# Swapping side chains on a minibinder for a DUF98 protein

The target is a DUF98 domain-containing protein from Herminiimonas sp., possibly just one domain of it. Its site combines helices rich in hydrophobic residues with more polar loops and a strand histidine.

Target sequence: MPNHPRNAPLRLEPQTDDTLTLFQKILLATDGTVTELLSLYTGQPIAARKIAAERDASTSPVMQRTVLLEGPDGTPYLHAASRFVFALFSPAIQRDLVETDLPIGLLWRREKLEMHREIIGCTRVADAQIAALLQVAPATLLLSRSYRIIHGGQELGTICETFSPTVLR

Starting minibinder, 75 residues: SPPPFTPEEAAFMIRLGRLLLAAVRRAKARGINLDLARRLFREFMEEMRERGKGIDEESRRSYESLRREAEEALN

The two are predicted to dock like this:
């Protein structure tokens, strides 16, 4: 794929930004799952589809993966890019991540572990690669939030969730 | 001025308000600052005032119950 320069992200404060709809503010601020909000918005079940995953537990402490949250007809609503510090996970979770295709969120819930989200910030960003994946124009100004995943006071990783304000209103 | 809610939009807004209230109650139990939640509910009530005129009676009762519960939760 050709490299496209990414415009510098424009920081936004959802609570004071009058150009955002109420739904968009809630998507950017929620401490719950965005999947539930997307299902509410669309009236349809929402599923994650992995579009990229890079794991090399033997040589890298970091696991990276990218998913699209999609409706049943394949309409993409949200791009989620995550980066986890693999070595900080328990040996049982590490083994499951290597030996199974189970999503990390499911593994975390199955082990009954509490995970805290800490918002890093929210931005407006033009990103042609993400725009293409979300099936919107390359110059679309997307809404994005990033957060840390915390367990036991330790940062296990970060997630960046990006969506189109022209699709999710 | 924005158009009145359709029945589907009104139902969505009420369910969205319920999800927000549930999140507020969790945050309150944890002692987390509620300023964002107060602002989001104020905006929610403003939209219901502006676009919720003429919604069906079931939706109106649901909204009024939600509004009272939110006022109690947010002080």
């Amino acid at each position: 794929m050709p490299n496209h320069p990414r415009n510098a992200p424009l920081r936004l404060e959802p609570q004071t930004d009058d150009t955002l709809t109420l739904f968009q503010k809630i998507l950017l601020a929620t401490d719950g799952t965005v999947t539930e909000l997307l299902s509410l918005y669309t009236g349809q079940p929402i599923a994650a589809r992995k579009i990229a995953a890079e794991r090399d537990a033997s040589t890298s402490p970091v696991m990276q993966r990218t998913v699209l949250l999609e409706g049943p007809d394949g309409t993409p609503y949200l791009h989620a890019a995550s980066r986890f510090v693999f070595a900080l996970f328990s040996p049982a979770i590490q083994r499951d991540l290597v030996e199974t295709d189970l999503p990390i969120g499911l593994l975390w819930r199955r082990e009954k572990l509490e995970m805290h989200r800490e918002i890093i910030g929210c931005t407006r960003v033009a990103d042609a690669q993400i725009a293409a994946l979300l099936q919107v124009a390359p110059a679309t100004l997307l809404l994005s939030r990033s957060y840390r995943i915390i367990h036991g006071g330790q940062e296990l990783g970060t997630i960046c969730e990006t969506f189109s304000p022209t699709v999710l209103r | 001025s924005p158009p009145p809610f359709t029945p589907e939009e009104a139902a969505f807004m009420i369910r969205l308000g319920r999800l927000l209230l549930a999140a507020v109650r969790r945050a309150k139990a944890r002692g987390i600052n509620l300023d964002l939640a107060r602002r989001l509910f104020r905006e929610f009530m403003e939209e219901m005032r502006e676009r919720g005129k003429g919604i069906d009676e079931e939706s109106r009762r649901s909204y009024e119950s939600l509004r009272r519960e939110a006022e109690e939760a947010l002080n």

All structures and binding changes here are computed predictions, not experimental observations. Each mutant carries swaps in the binder and is compared with the parent, the best design so far.

## 1. What do Glu9 to Gln, Arg15 to Leu and Phe44 to Leu do?

Predicted affinity is lower. In the parent's first helix, Glu9 has no lasting contact and Arg15 grazes the target's Leu40, while second-helix Phe44 rests on the target's Leu22. The mutant cannot be placed reliably, so the cause is unclear.

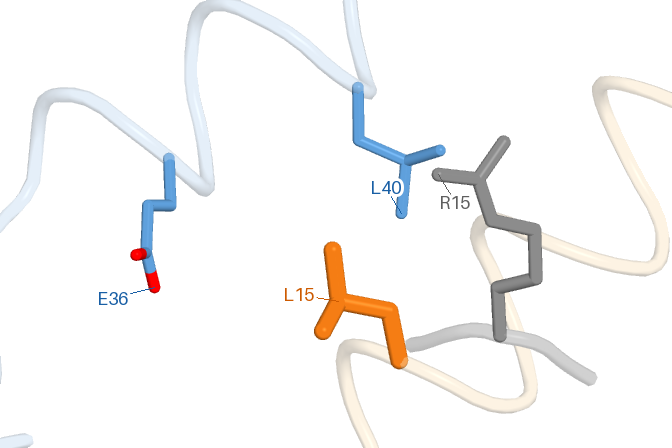
Arg15 to Leu near Glu36 and Leu40, with the old side chain gray, the new one orange and target residues blue. Here and below, any dashes link polar atoms that lie close in one sampled model; the text follows the consensus of the predictions, so the two can differ.

## 2. How do Ala23 to Glu and Arg39 to Ala fare?

The pair is predicted to boost binding greatly, and becomes the parent. On the first helix, Glu23 hydrogen-bonds to the target's Thr30, where alanine made no steady contact. On the second, Ala39 only brushes the target's Gln15, which arginine leaned on. The binder's Arg30 and Ile32 also engage the target's Met115 backbone and His116, respectively. Better polar pairing may explain the gain, though neither swap is tested alone.

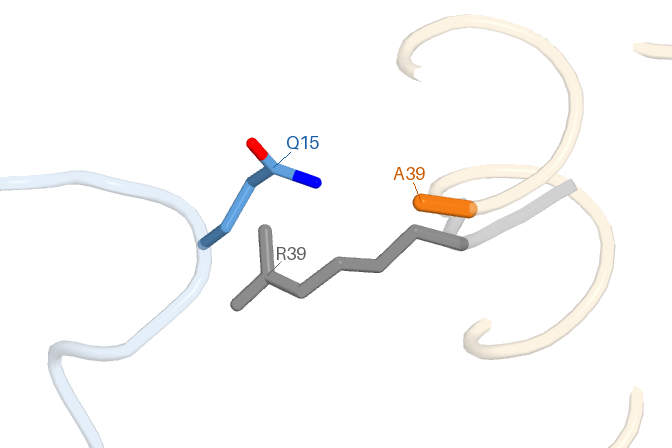
Arg39 to Ala beside the target's Gln15, with the old binder laid onto the new pose.

## 3. What comes of Arg15 to Leu, Glu23 to Ala and Arg30 to Glu?

Predicted affinity is far lower, with no dependable pose. These first-helix swaps remove side chains that touched the target's Leu40, Thr30 and Asp31, respectively. Arg30 formed a salt bridge with Asp31, so glutamate there might be repelled, but the blame could be shared.

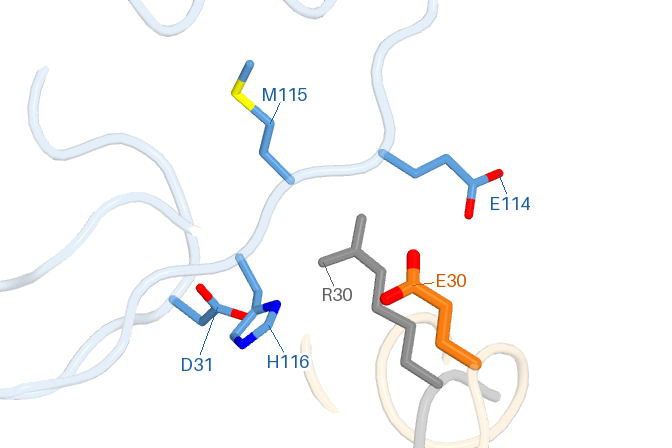
Arg30 to Glu, laid onto the parent's pose, near the target's Asp31, Glu114, Met115 and His116.

## 4. What about Arg30 to Asn with Ala39 to Thr?

Together they are predicted to diminish binding. Short, neutral Asn30 loses arginine's links to the target's Asp31 and Met115 backbone, and Thr39 finds no steady partner. Some second-helix packing also disappears. Losing a positive charge near an acidic residue may contribute.

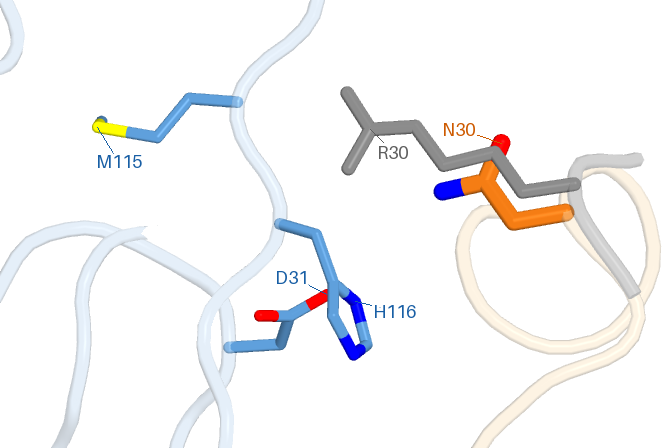
Arg30 to Asn near the target's Asp31, Met115 and His116.

## 5. Where do Ile32 to Arg, Leu36 to Ile and Phe44 to Trp lead?

Predicted affinity is higher, and all three swaps carry forward. In the binder's loop, Arg32 keeps isoleucine's packing on the target's His116, adding a hydrogen bond to it and a salt bridge with Asp31. On the second helix, Ile36 loosens contact with the target's Gln15 and Ala29, while Trp44 stays on Leu22. Arginine's polar contacts are a plausible, unproven source of the gain.

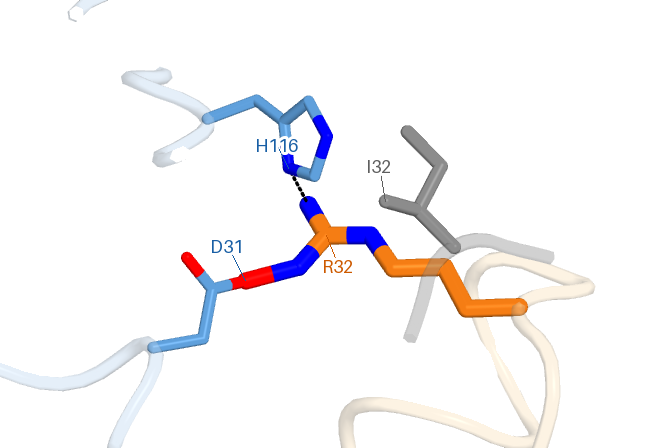
Ile32 to Arg beside the target's Asp31 and His116.

## 6. What happens with Leu40 to Tyr?

This single swap is predicted to diminish binding sharply. The binder's Leu40, on the second helix, nestles against the target's Gln15, Lys25 and Ile26. Tyrosine touches these plus Leu22 and Ala29, so lost contacts are not the explanation. Its rigid ring and polar tip may fit poorly here.

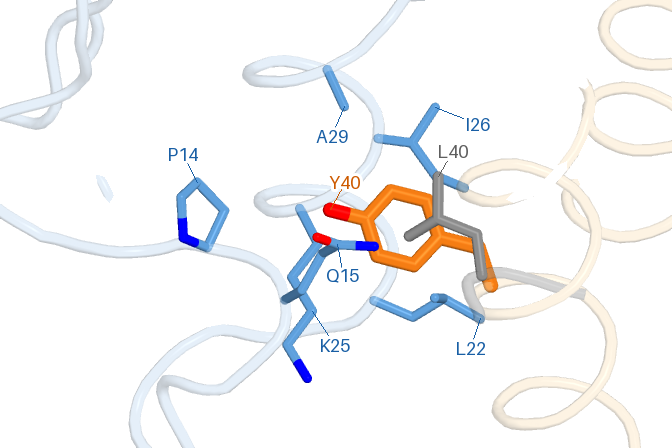
Leu40 to Tyr among the target's Pro14, Gln15, Leu22, Lys25, Ile26 and Ala29.

## 7. What is the effect of Leu16 to Met, Ala39 to Arg and Trp44 to Phe?

Predicted affinity is about level, so the parent stays. First-helix Met16 keeps leucine's contacts with the target's Leu22 and Ile26 and adds Phe23, while Phe44 draws back from Leu22. Arg39, like alanine, only skims the target's Gln15. Small gains and losses may cancel.

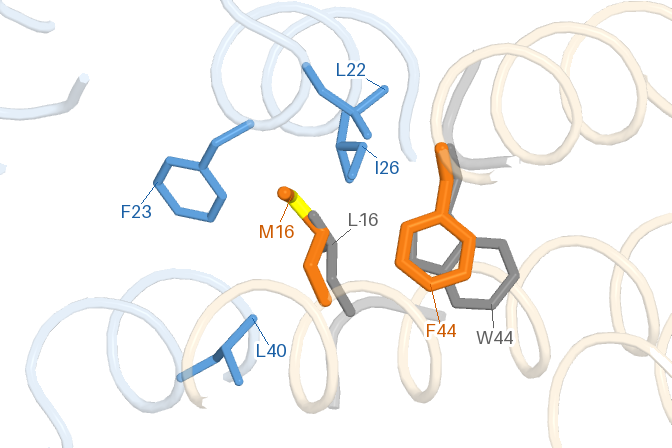
Leu16 to Met and Trp44 to Phe near the target's Leu22, Phe23, Ile26 and Leu40.

## 8. How does Leu19 to Tyr play out?

Predicted affinity is higher, making this the new parent. On the first helix, leucine lay against the target's Leu37 and Leu40. Tyrosine also reaches Ile26 and Glu36 and hydrogen-bonds to Thr30. The binder's Arg15 gains a hydrogen bond to the target's backbone at Leu40, as does Glu23 at Asp31 and Gly32. A ring with a hydroxyl seems well suited to this border between hydrophobic and polar surface.

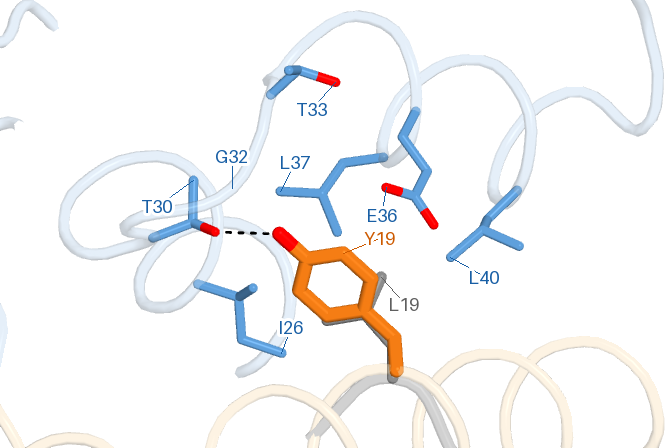
Leu19 to Tyr among the target's Ile26, Thr30, Gly32, Thr33, Glu36, Leu37 and Leu40.

## 9. What follows from Tyr19 to Leu and Glu23 to Ala?

The combination is predicted to diminish binding. Leu19 retains only the target's Leu37, and Ala23 has no lasting contact. The hydrogen bonds to the target's loop from Thr30 to Gly32 vanish, which probably accounts for part of the drop.

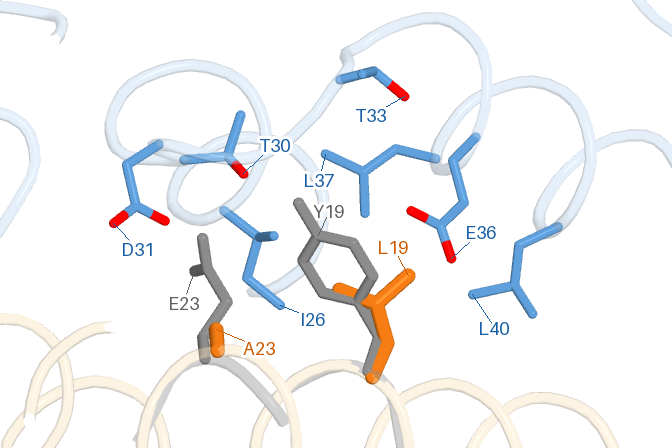
Tyr19 to Leu and Glu23 to Ala near the target's Ile26, Thr30, Asp31, Glu36, Leu37 and Leu40.

## 10. What does Leu20 to Trp bring?

Predicted affinity barely moves, and the swap is not kept. First-helix Leu20 sits on the target's Ile26, and tryptophan extends to Ala29 and Thr30. However, the binder's Tyr19 loses touch with Ile26, perhaps offsetting the extra packing.

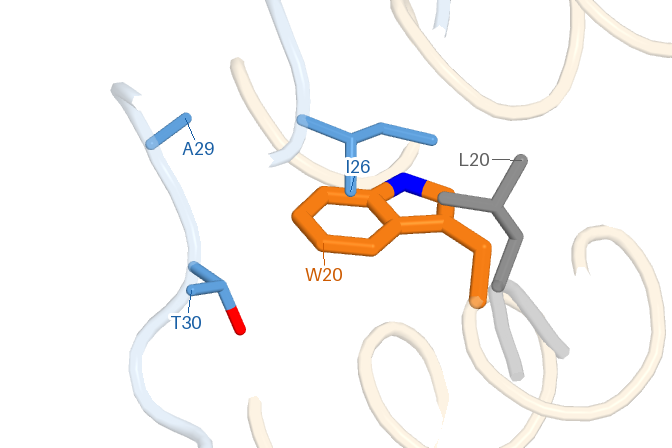
Leu20 to Trp beside the target's Ile26, Ala29 and Thr30.

## 11. And Leu40 to Ala?

Predicted affinity is lower. Alanine gives up leucine's packing on the target's Gln15, Lys25 and Ile26, merely grazing Leu22, and some first-helix contacts fade too. Since tyrosine also did poorly, this spot appears to prefer a medium-sized hydrophobic side chain.

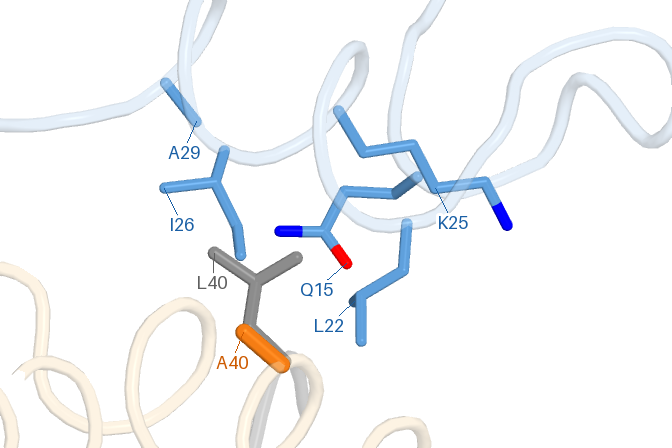
Leu40 to Ala near the target's Gln15, Leu22, Lys25, Ile26 and Ala29.

## 12. How do Met13 to Pro, Leu16 to Ile and Leu20 to Asp turn out?

The trio is predicted to diminish binding severely, and yields no trustworthy pose. In the parent, Met13 brushes the target's Leu22, Leu16 covers Phe23 and Ile26, and Leu20 meets Ile26. Proline could disrupt the first helix, and aspartate would put a charge against hydrophobic surface, but the effects cannot be separated.

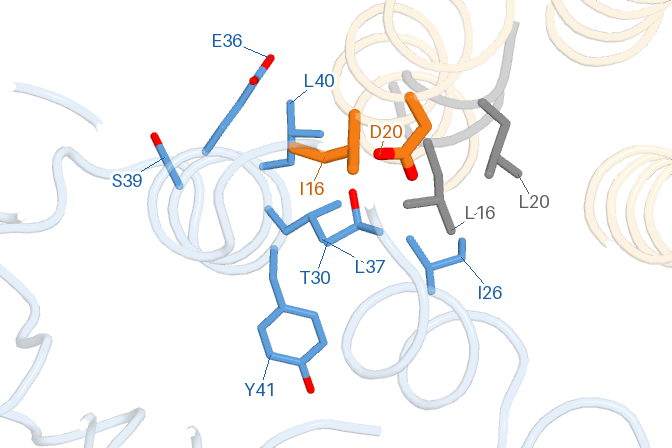
Leu16 to Ile and Leu20 to Asp, laid onto the parent's pose, near the target's Ile26, Thr30, Leu37, Leu40 and Tyr41.

## 13. What about Tyr19 to Leu, Arg32 to Ile and Ile36 to Ala?

Predicted affinity is much lower. Leu19 again touches only the target's Leu37, and Ile32 loses arginine's packing and hydrogen bond with His116. Position 36 remains a marginal contact. Weakening two separate anchors may explain the size of the fall.

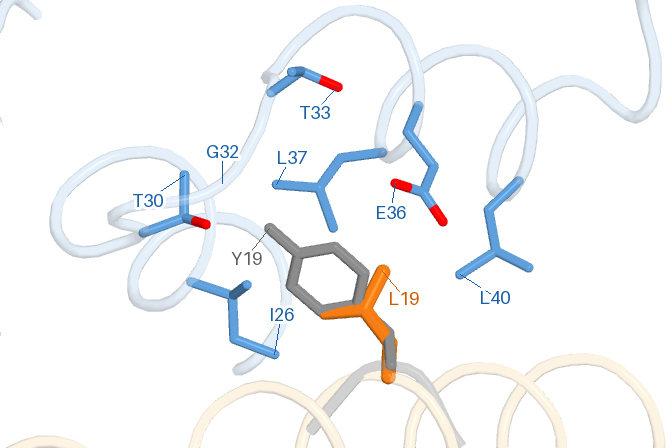
Tyr19 to Leu among the target's Ile26, Thr30, Gly32, Thr33, Glu36, Leu37 and Leu40.

## 14. What changes with Arg32 to Lys, Glu43 to Ser and Glu47 to Asp?

Predicted affinity is essentially unchanged, so the parent remains. Lys32 still lies on the target's His116, without the hydrogen bond. On the second helix, Ser43 loses glutamate's salt bridge to the target's Lys25, while Asp47 settles more firmly on Leu22. The binder's Tyr19 adds contacts with the target's Gly32 and Thr33, which may compensate.

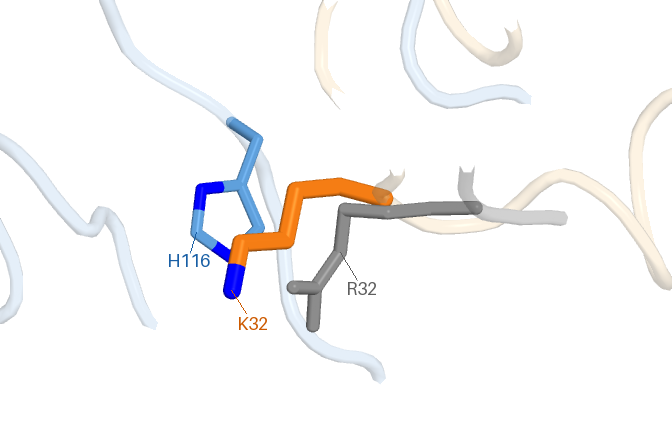
Arg32 to Lys beside the target's His116.

## 15. How does Arg30 to Lys compare?

Predicted affinity holds steady, and the swap is not adopted. Lysine loses the salt bridge to the target's Asp31 and only brushes Glu114 and Met115. That bridge therefore seems dispensable in this parent, though a positive charge nearby may still help.

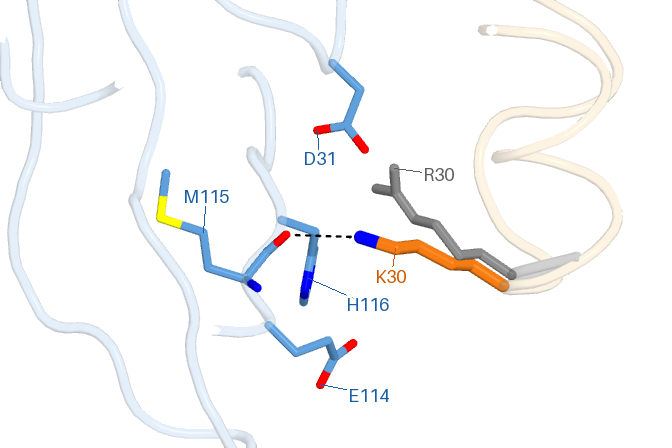
Arg30 to Lys near the target's Asp31, Glu114, Met115 and His116.

## What this target wants

The best design is mutant 8, with a confidently modelled interface and far higher predicted affinity than the start. It carries Leu19 to Tyr, Ala23 to Glu, Ile32 to Arg, Leu36 to Ile, Arg39 to Ala and Phe44 to Trp.

Final sequence: SPPPFTPEEAAFMIRLGRYLLAEVRRAKARGRNLDIARALFREWMEEMRERGKGIDEESRRSYESLRREAEEALN

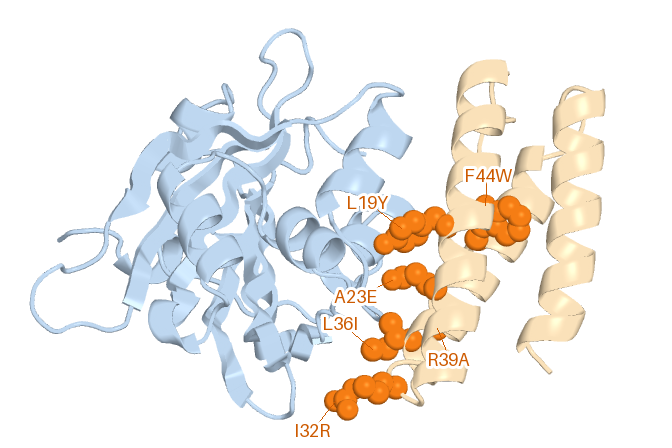
The final complex, with the target pale blue, the binder pale orange and side chains that differ from the start as orange spheres.

The predictions favor hydrophobic cover for the target's helices, supplied here by the binder's Phe12, Leu16, Leu20, Leu40 and Trp44. Single swaps give the clearest support to leucine at binder position 40 and tyrosine at 19, where packing combines with a hydrogen bond to the target's Thr30.

Around the target's Thr30, Asp31 and His116, they favor polar partners: glutamate at binder position 23, and arginine or lysine at 30 and 32, although this rests largely on combined swaps.

They argue against tyrosine or alanine at binder position 40 and, less certainly, against proline in the first helix, aspartate at 20 and glutamate at 30. Extra contacts alone do not guarantee higher predicted affinity.